# Designing a minibinder against TIM50

The target is mitochondrial import inner membrane translocase subunit TIM50.

Target sequence: MIIEPTSPKLLPEPLKEPYYQPPYTLVLELTDVLLHPEWSLATGWRFKKRPGIEYLFQQLAPLYEIVIFTAETGMTAYPLIDSIDPQGFVMYRLFRDATRYMEGHHVKDVSCLNRDTSKVIVVDCKREAFSLQPFNGMALRKWDGNSDDRTLYDLAAFLKTIAISGVEDVRTVLENYAHEDDPIEAFKRRQAQLAQEEEQRLAELSKQKKQGLSLGSIAGRFWSRSKQQ

Starting binder sequence: GDEFADLSKEELIELAKRNKKFMKSLKKLIDSSADDEEARKVFIKGYKKASKNEKKIRKFADKLDDDDDDGGSSLKALKKKIKAILKQ

A model of the two together, with the target as the first chain:
């Protein structure tokens, strides 16, 4: 079919032993997620780099197979990726020609990645970019070029929490954030709430210990523990 | 081991580079996670796996020019490059 995606297998087979294959796959957009187009008198038109790209890659590389999948053309994107990833943490690069064009949007069809879709997370600023699998994606606020932005550090924390917890199906977690206008802010709010509840619980246990009560084991509360399959 | 025998020269180089990069990243994560026992366990497990893989790659690289020198300069160059990557 001429309306098919560019390939039914956009990525090569997952790496097998003895290669280290990260347990999850992270699909990142460039524009308005990692880069912001900006004009200045000193430099002309440039793509400004979001604070925390190197931190994000370094923190996630052993946990996530990092894939850049952008609606930009390869001609535009290739040198930009080289600039933001001089250490080579990005394992694969996919461009506009790998997207499915639907209803005016470049859609990243997760079913064509040749990966277990229960282990794939798409990060984009446009919900339409993952409309074929709404629960495989998280829509960040579009980055406006502010150099004080800390969002990528919070994104790293979110993605690390998922991977360390050993989540069997990332779509169950992402579904819980699908209704949020700002999922990173929701994550931070929920994390702060869990920290406050833990502080209160430890205070209550300290009172019980003062009364001579013994304490049992305490289960994790921020999906920090899950059964492995 | 013989699990590397079907790899091209380029694939073996890429395997060595990737494995070393993951070991370095995991080491940094271990060093920065003293306060998070569960995260630290995950990182140590990954580091041990990557370290075992490095030993296997080194053992295979040591064999590249052991047999016959007929393909010698190409295999010696590959061996030298792999060992240099592993020493980074």
């Amino acid at each position: 079919m001429i309306i098919e995606p560019t390939s039914p297998k956009l990525l090569p087979e997952p790496l097998k032993e003895p290669y280290y294959q990260p347990p999850y796959t992270l699909v990142l957009e460039l524009t308005d997620v990692l880069l912001h187009p900006e004009w200045s008198l000193a430099t002309g038109w440039r793509f400004k780099k979001r604070p925390g790209i190197e931190y994000l890659f370094q923190q996630l590389a052993p946990l996530y197979e990092i894939v850049i999948f952008t609606a930009e053309t390869g001609m535009t994107a290739y040198p930009l990726i080289d600039s933001i990833d001089p250490q080579g943490f990005v394992m694969y690069r996919l461009f506009r020609d790998a997207t499915r064009y639907m209803e005016g949007h470049h859609v990243k069809d997760v079913s064509c990645l040749n990966r277990d879709t229960s282990k794939v997370i798409v990060v984009d600023c446009k919900r339409e970019a993952f409309s074929l699998q709404p629960f495989n994606g998280m829509a960040l606020r579009k980055w406006d070029g502010n150099s004080d932005d800390r969002t990528l550090y919070d994104l790293a924390a979110f993605l690390k929490t998922i991977a360390i917890s050993g989540v069997e199906d990332v779509r169950t977690v992402l579904e819980n954030y699908a209704h949020e206008d700002d999922p990173i802010e929701a994550f931070k709010r929920r994390q702060a709430q869990l920290a406050q509840e833990e502080e209160q619980r430890l205070a209550e246990l300290s009172k019980q210990k003062k009364q001579g009560l013994s304490l049992g084991s305490i289960a994790g509360r921020f999906w920090s523990r899950s059964k492995q399959q | 081991g013989d699990e590397f025998a079907d790899l091209s020269k380029e694939e073996l180089i890429e395997l060595a580079k990737r494995n070393k990069k993951f070991m370095k990243s995991l080491k940094k994560l271990i060093d920065s996670s003293a306060d998070d026992e569960e995260a630290r366990k995950v990182f140590i497990k990954g580091y041990k796996k990557a370290s075992k893989n490095e030993k296997k790659i080194r053992k295979f690289a040591d064999k590249l020019d052991d047999d016959d020198d007929d393909g010698g300069s190409s295999l010696k160059a590959l061996k030298k490059k792999i060992k240099a990557i592993l020493k980074q």

Every structure and outcome here is a prediction, and none rests on a measurement.

## The helices facing target P62, I164 and P18

The first candidate carries L29→H + V42→L. In the starting design, which is the initial reference, binder L29 on helix 1 rests against target Q59 and P62, while V42 on helix 2 only grazes target I164. The candidate ranks far lower, and the model finds no reliable placement for it. A polar ring may suit the proline surface poorly, or leucine may fit badly beside I164, but the two effects cannot be separated.

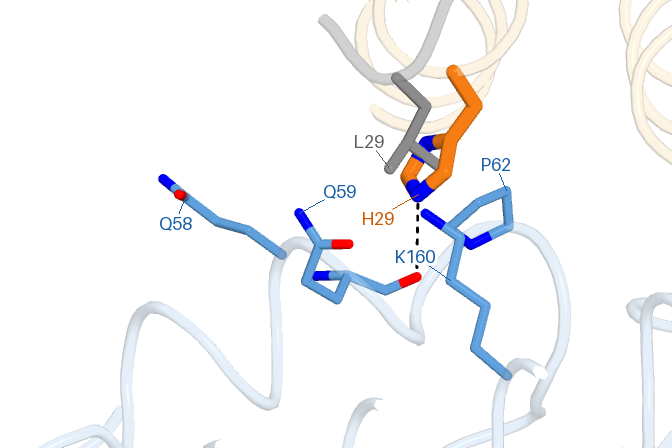
Binder L29→H beside target Q58, Q59, P62 and K160, with the old side chain in gray, the new one in orange and target residues in blue. Dashes in these pictures mark polar contacts in a single prediction; a bond that most other predictions lack is treated as absent in the text.

E38→F changes a helix 2 glutamate that has no lasting contact with the target. By the model, this candidate is less likely to bind, and its position on the target is uncertain. The site may be largely exposed to water, where an aromatic ring would have little to bury itself against.

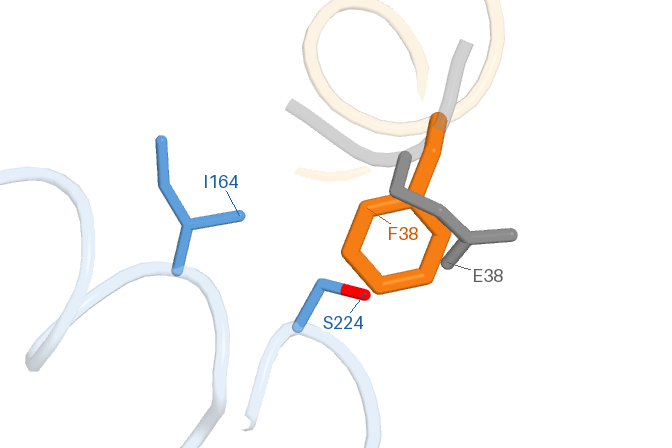
Binder E38→F near target I164 and S224, with the candidate overlaid on the reference pose.

N53→D alters a helix 2 asparagine that lies against target P18 and hydrogen-bonds to its backbone. The mutation is predicted to destabilize the complex, and no dependable arrangement emerges. Aspartate has nearly the same shape but lacks the amide hydrogen-bond donor, so it probably loses the backbone bond. Its charge may also be unwelcome near target E17.

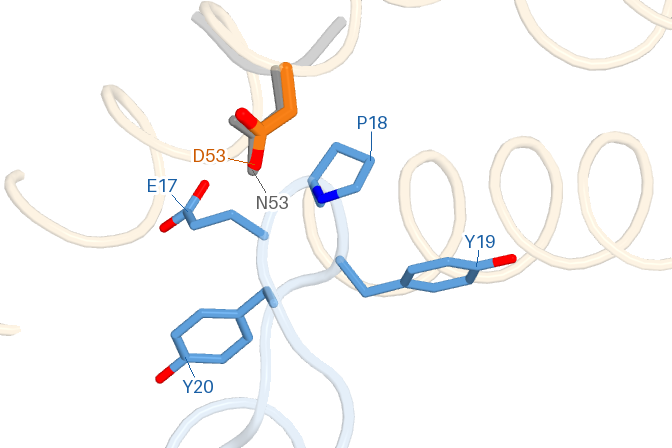
Binder N53→D with target E17, P18, Y19 and Y20.

## The target's F89 loop and I164 patch

K21→M replaces a helix 1 lysine that hydrogen-bonds to the backbone of target Q87 and G88 and leans on G88 and F89. The candidate ranks higher and becomes the reference. M21 gives up the hydrogen bonds but stays against F89, suggesting that a flexible nonpolar chain suits this aromatic surface better than a charged one. Elsewhere, binder V42 settles onto target I164, and binder K56 takes over from K49 in the salt bridge with target E17.

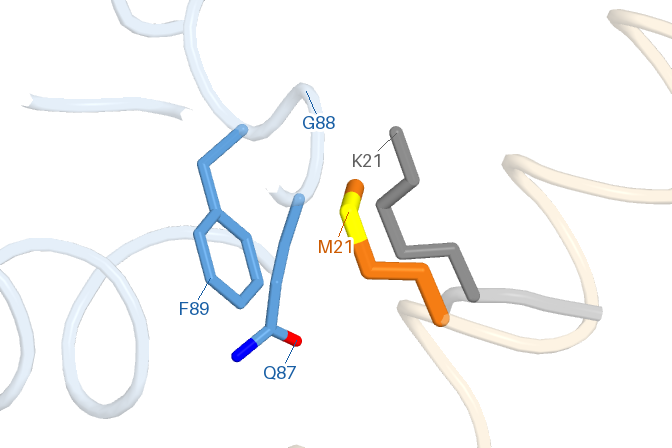
Binder K21→M beside target Q87, G88 and F89.

A39→L + V42→I changes two helix 2 residues that both touch target I164. The pair is predicted to destabilize the complex greatly, leaving no trustworthy pose. Both mutations add bulk against the same target side chain, so crowding is a plausible cause.

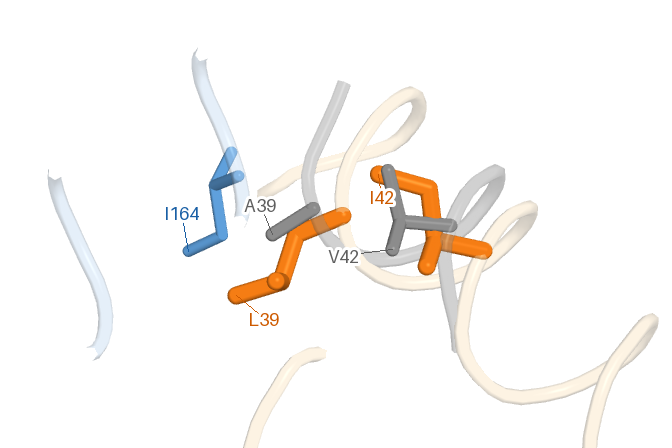
Binder V42→I and A39→L around target I164.

R18→Q + L26→E + N53→F spans both interface helices. Binder R18 hydrogen-bonds to the backbone of target G88 and touches M91, L26 covers target P62, and N53 sits on target P18 and bonds to its backbone. The candidate ranks far lower and cannot be placed with confidence. A charge against P62 and the loss of the hydrogen-bonding group at position 53 are both plausible costs, though neither is tested alone here.

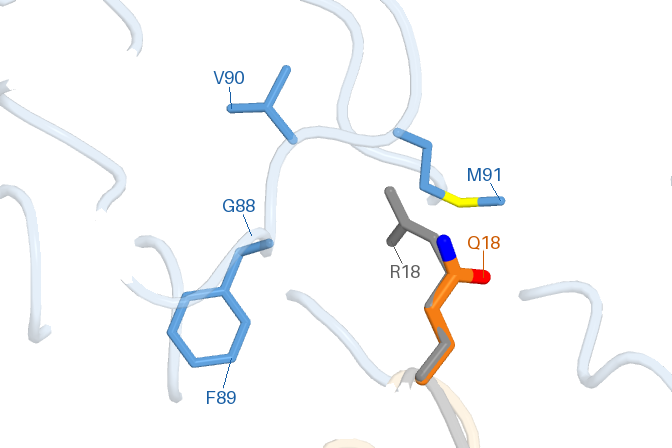
Binder R18→Q near target G88, F89, V90 and M91, with the candidate overlaid on the reference pose.

R18→N + E38→R shortens the helix 1 residue that reaches target G88 and M91, and reverses the charge of a helix 2 residue that now skims target I164. The ranking is about the same, so the reference stays. N18 makes no steady contact, whereas R38 meets target S165 and hydrogen-bonds to its backbone, and binder F22 gains contact with target P62. The gains may offset the loss, or neither mutation may matter much.

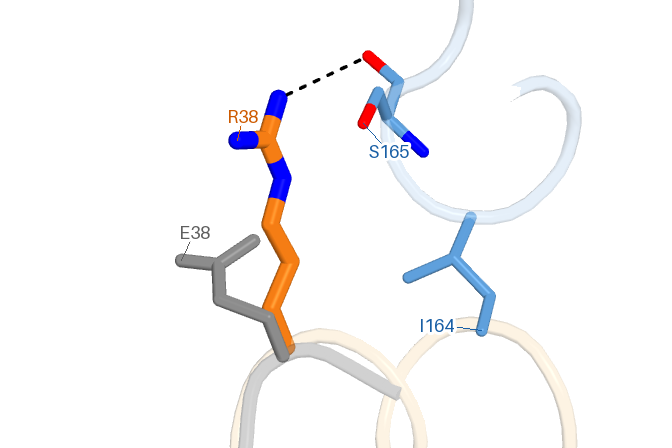
Binder E38→R with target I164 and S165.

## Nonpolar contacts across helices 1 and 2

In L29→M + E38→I, the original leucine contacts target Q59 and P62, and the glutamate brushes target I164. This candidate is less likely to bind, by the model. Both new side chains keep much the same contacts, but binder L15 loses target P18 and binder K28 loses target Q58. Contacts at the mutated sites do not explain the drop, although the other losses hint at a shift of helix 1.

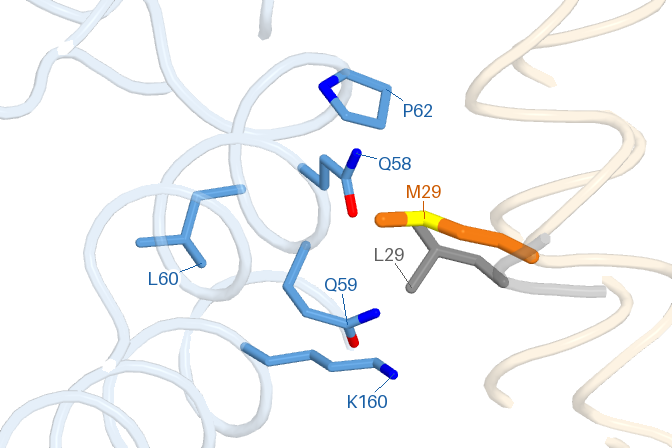
Binder L29→M among target Q58, Q59, L60, P62 and K160.

L15→Y + A39→L enlarges a helix 1 leucine lying on target P18 and Y19, along with the helix 2 alanine facing target I164. The candidate ranks far lower, with no reliable binding arrangement. A39→L has now appeared in two large setbacks, which fits a shortage of room near I164, but the tyrosine could also be responsible.

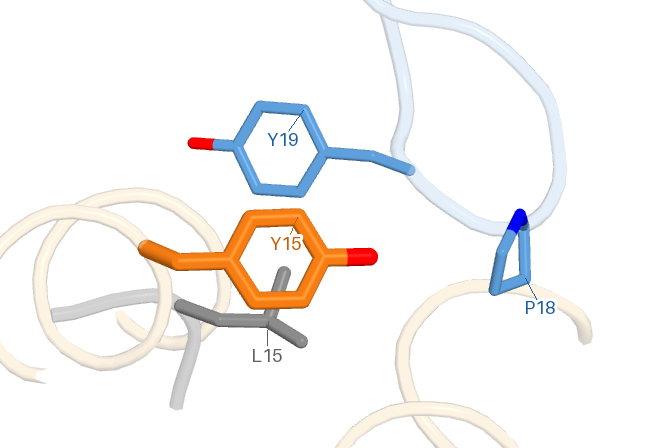
Binder L15→Y beside target P18 and Y19.

R18→S + A39→V + F43→R alters the arginine at target G88 and M91, the alanine at target I164, and a helix 2 phenylalanine that spans target L63 and I164. By the model, the result is far less likely to bind, and its pose is unresolved. Putting a charge in place of an aromatic ring on two aliphatic side chains is a likely penalty, to which the other mutations may add.

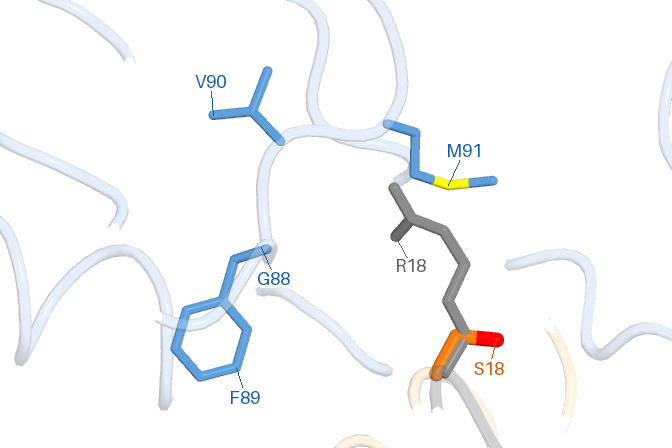
Binder R18→S near target G88, F89, V90 and M91, with the candidate superimposed on the reference pose.

V42→S puts a small polar side chain in place of the helix 2 valine resting on target I164. This single mutation is predicted to destabilize the complex greatly. S42 has no lasting target contact, which suggests that the valine's nonpolar packing matters. Farther away, binder L15 loses target P18, and binder K49 leaves target Y20 and replaces K56 as the partner of target E17.

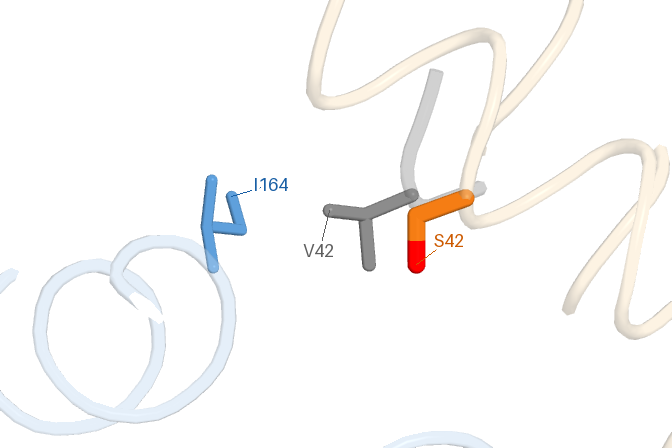
Binder V42→S next to target I164.

## The surface between target Y20 and P62

F22→Y + D69→Y changes a helix 1 phenylalanine that touches target Y20 and A61, plus a loop aspartate with no steady target contact. The candidate is more likely to bind, by the model, and both mutations enter the reference. Binder Y22 keeps the old contacts and adds target P22 and P62, while binder L29 lets go of P62. Y69 does not engage the target, so broader packing at position 22 is the likelier explanation, though it is not isolated.

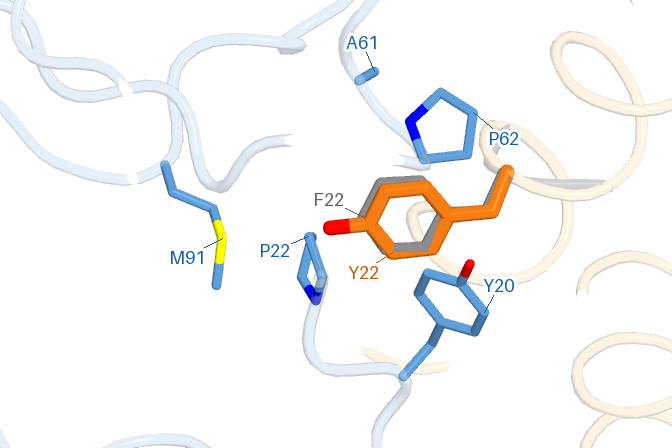
Binder F22→Y among target Y20, P22, A61, P62 and M91.

L7→F + L29→T replaces a loop leucine on target Y19 and the helix 1 leucine on target Q59. The candidate ranks far lower. F7 reaches both target P18 and Y19, but T29 only brushes Q59 and P62. Binder E3, V42 and K49 lose their packing against target P18, I164 and Y20 respectively, although K49 gains a salt bridge with target E17. Threonine is shorter and less helix-favoring than leucine and may loosen the fit, or the larger F7 may displace its neighbors.

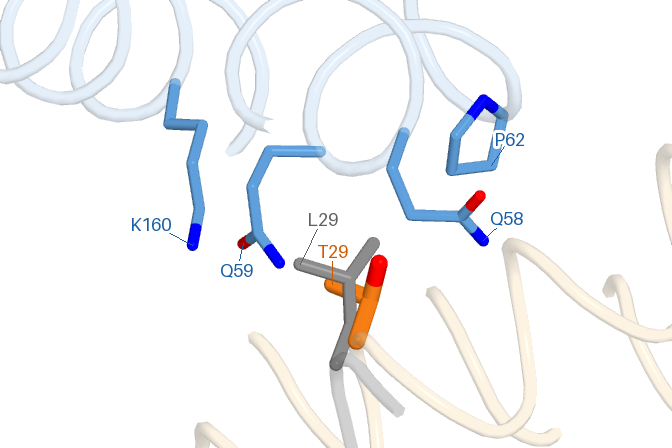
Binder L29→T with target Q58, Q59, P62 and K160.

## Around the target's P18–Y20 loop

N53→S + K83→F changes the asparagine bonded to the backbone of target P18 and a helix 3 lysine with no lasting target contact. The pair is predicted to stabilize the complex and is carried into the reference. S53 nestles against target Y19 and Y20 and hydrogen-bonds to the Y20 backbone, while F83 stays out of the interface. Binder K56 gains target Y19, as binder E3 and F4 lose P18 and L7 loses Y19. Serine may let helix 2 sit closer while still donating a hydrogen bond, which aspartate cannot do, but a contribution from F83 is not excluded.

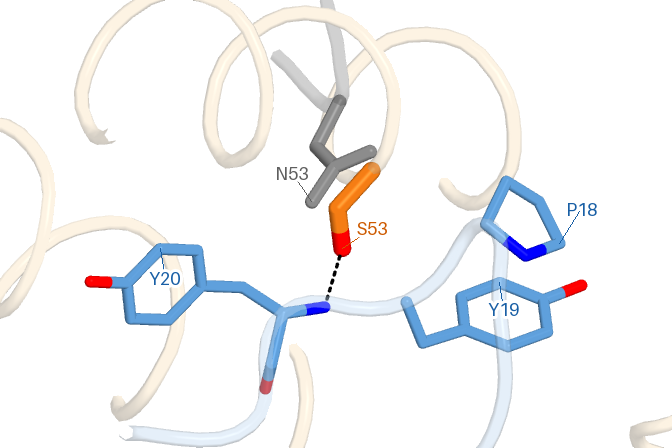
Binder N53→S beside target P18, Y19 and Y20.

Y22→K + S25→N + S53→H alters three contact residues. Binder Y22 spans target Y20, P22, A61 and P62, S25 on helix 1 touches target P62, and S53 holds target Y19 and Y20. By the model, this candidate is far less likely to bind, and it has no convincing pose. It removes a broad aromatic contact and enlarges two small residues, any of which could spoil a close fit.

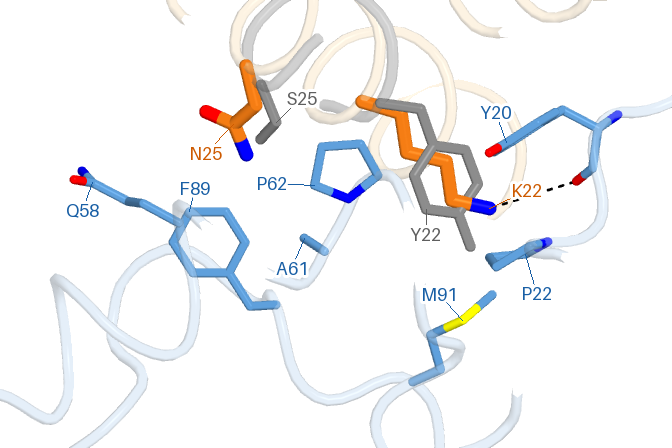
Binder Y22→K and S25→N with target Y20, P22, Q58, A61, P62, F89 and M91.

M21→W + Y22→D + I57→V changes the methionine now lying on target A61 and F89, the tyrosine bridging target Y20 and P62, and a helix 2 isoleucine on target Y19. The candidate ranks far lower, and its contacts cannot be read reliably. As with lysine, a charge at position 22 probably substitutes poorly for the ring. Tryptophan's bulk or valine's shorter reach may also count.

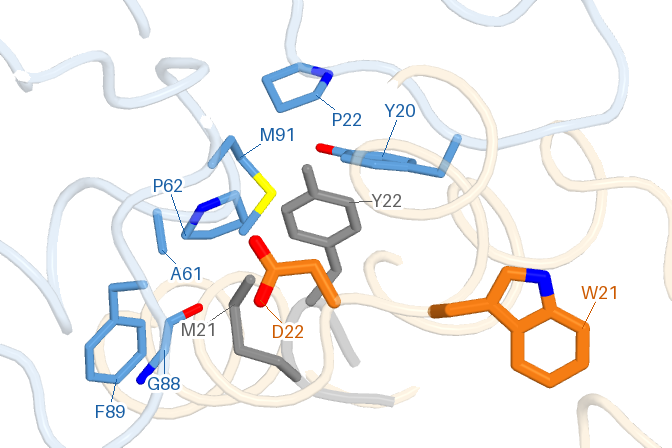
Binder Y22→D and M21→W near target Y20, P22, A61, P62, G88, F89 and M91, with the candidate overlaid on the reference pose.

F4→L + A50→V + K56→A involves a loop phenylalanine now touching target Y19 and two helix 2 residues, A50 on target Y20 and K56 on target P18 and Y19. The candidate ranks higher and becomes the reference. All three new side chains keep the same partners. Binder D2 now meets and hydrogen-bonds to target Y19, and binder E3 reaches target L15. Valine may fill the space by Y20 better, while smaller residues at 4 and 56 may let the binder's N-terminus approach, but no single mutation can take the credit.

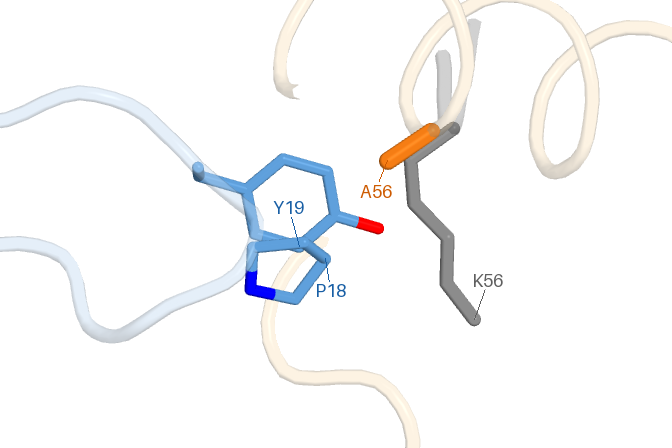
Binder K56→A beside target P18 and Y19.

## The interface as a whole

The best design combines F4→L + K21→M + F22→Y + A50→V + N53→S + K56→A + D69→Y + K83→F. It ranks far higher than the start, and its interface is predicted with confidence.

Final binder sequence: GDELADLSKEELIELAKRNKMYMKSLKKLIDSSADDEEARKVFIKGYKKVSKSEKAIRKFADKLDDDDYDGGSSLKALKKKIFAILKQ

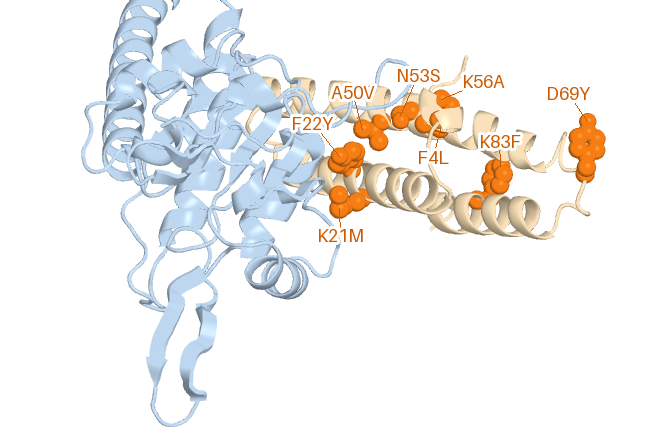
The whole final complex, with the target in pale blue, the binder in pale orange and side chains that differ from the start as orange spheres.

Around the target's P18–Y20 loop, the predictions favor close nonpolar packing from binder L4, V50, A56 and I57, with a small hydrogen-bonding serine at 53. Polar contacts complete this region: binder D2 bonds to target Y19, E3 bonds to the backbone of target K16, and K52 pairs with target E17.

On helix 1, they favor methionine over lysine at 21, against target G88 and F89, and tyrosine at 22, bridging target Y20, P22, A61 and P62. Binder S25 and L26 also cover P62, while the contact of binder R18 with target M91 appears replaceable. At target I164, the favored set is a small A39, a nonpolar V42 and an aromatic F43 that also reaches target L63.

Single mutations argue against serine at binder position 42, aspartate at 53 and phenylalanine at 38. With less certainty, because these changes come only in combinations, the predictions also disfavor charges at 22, 26 and 43, larger residues at 39, bulky rings at 53, and replacement of the leucine at 29.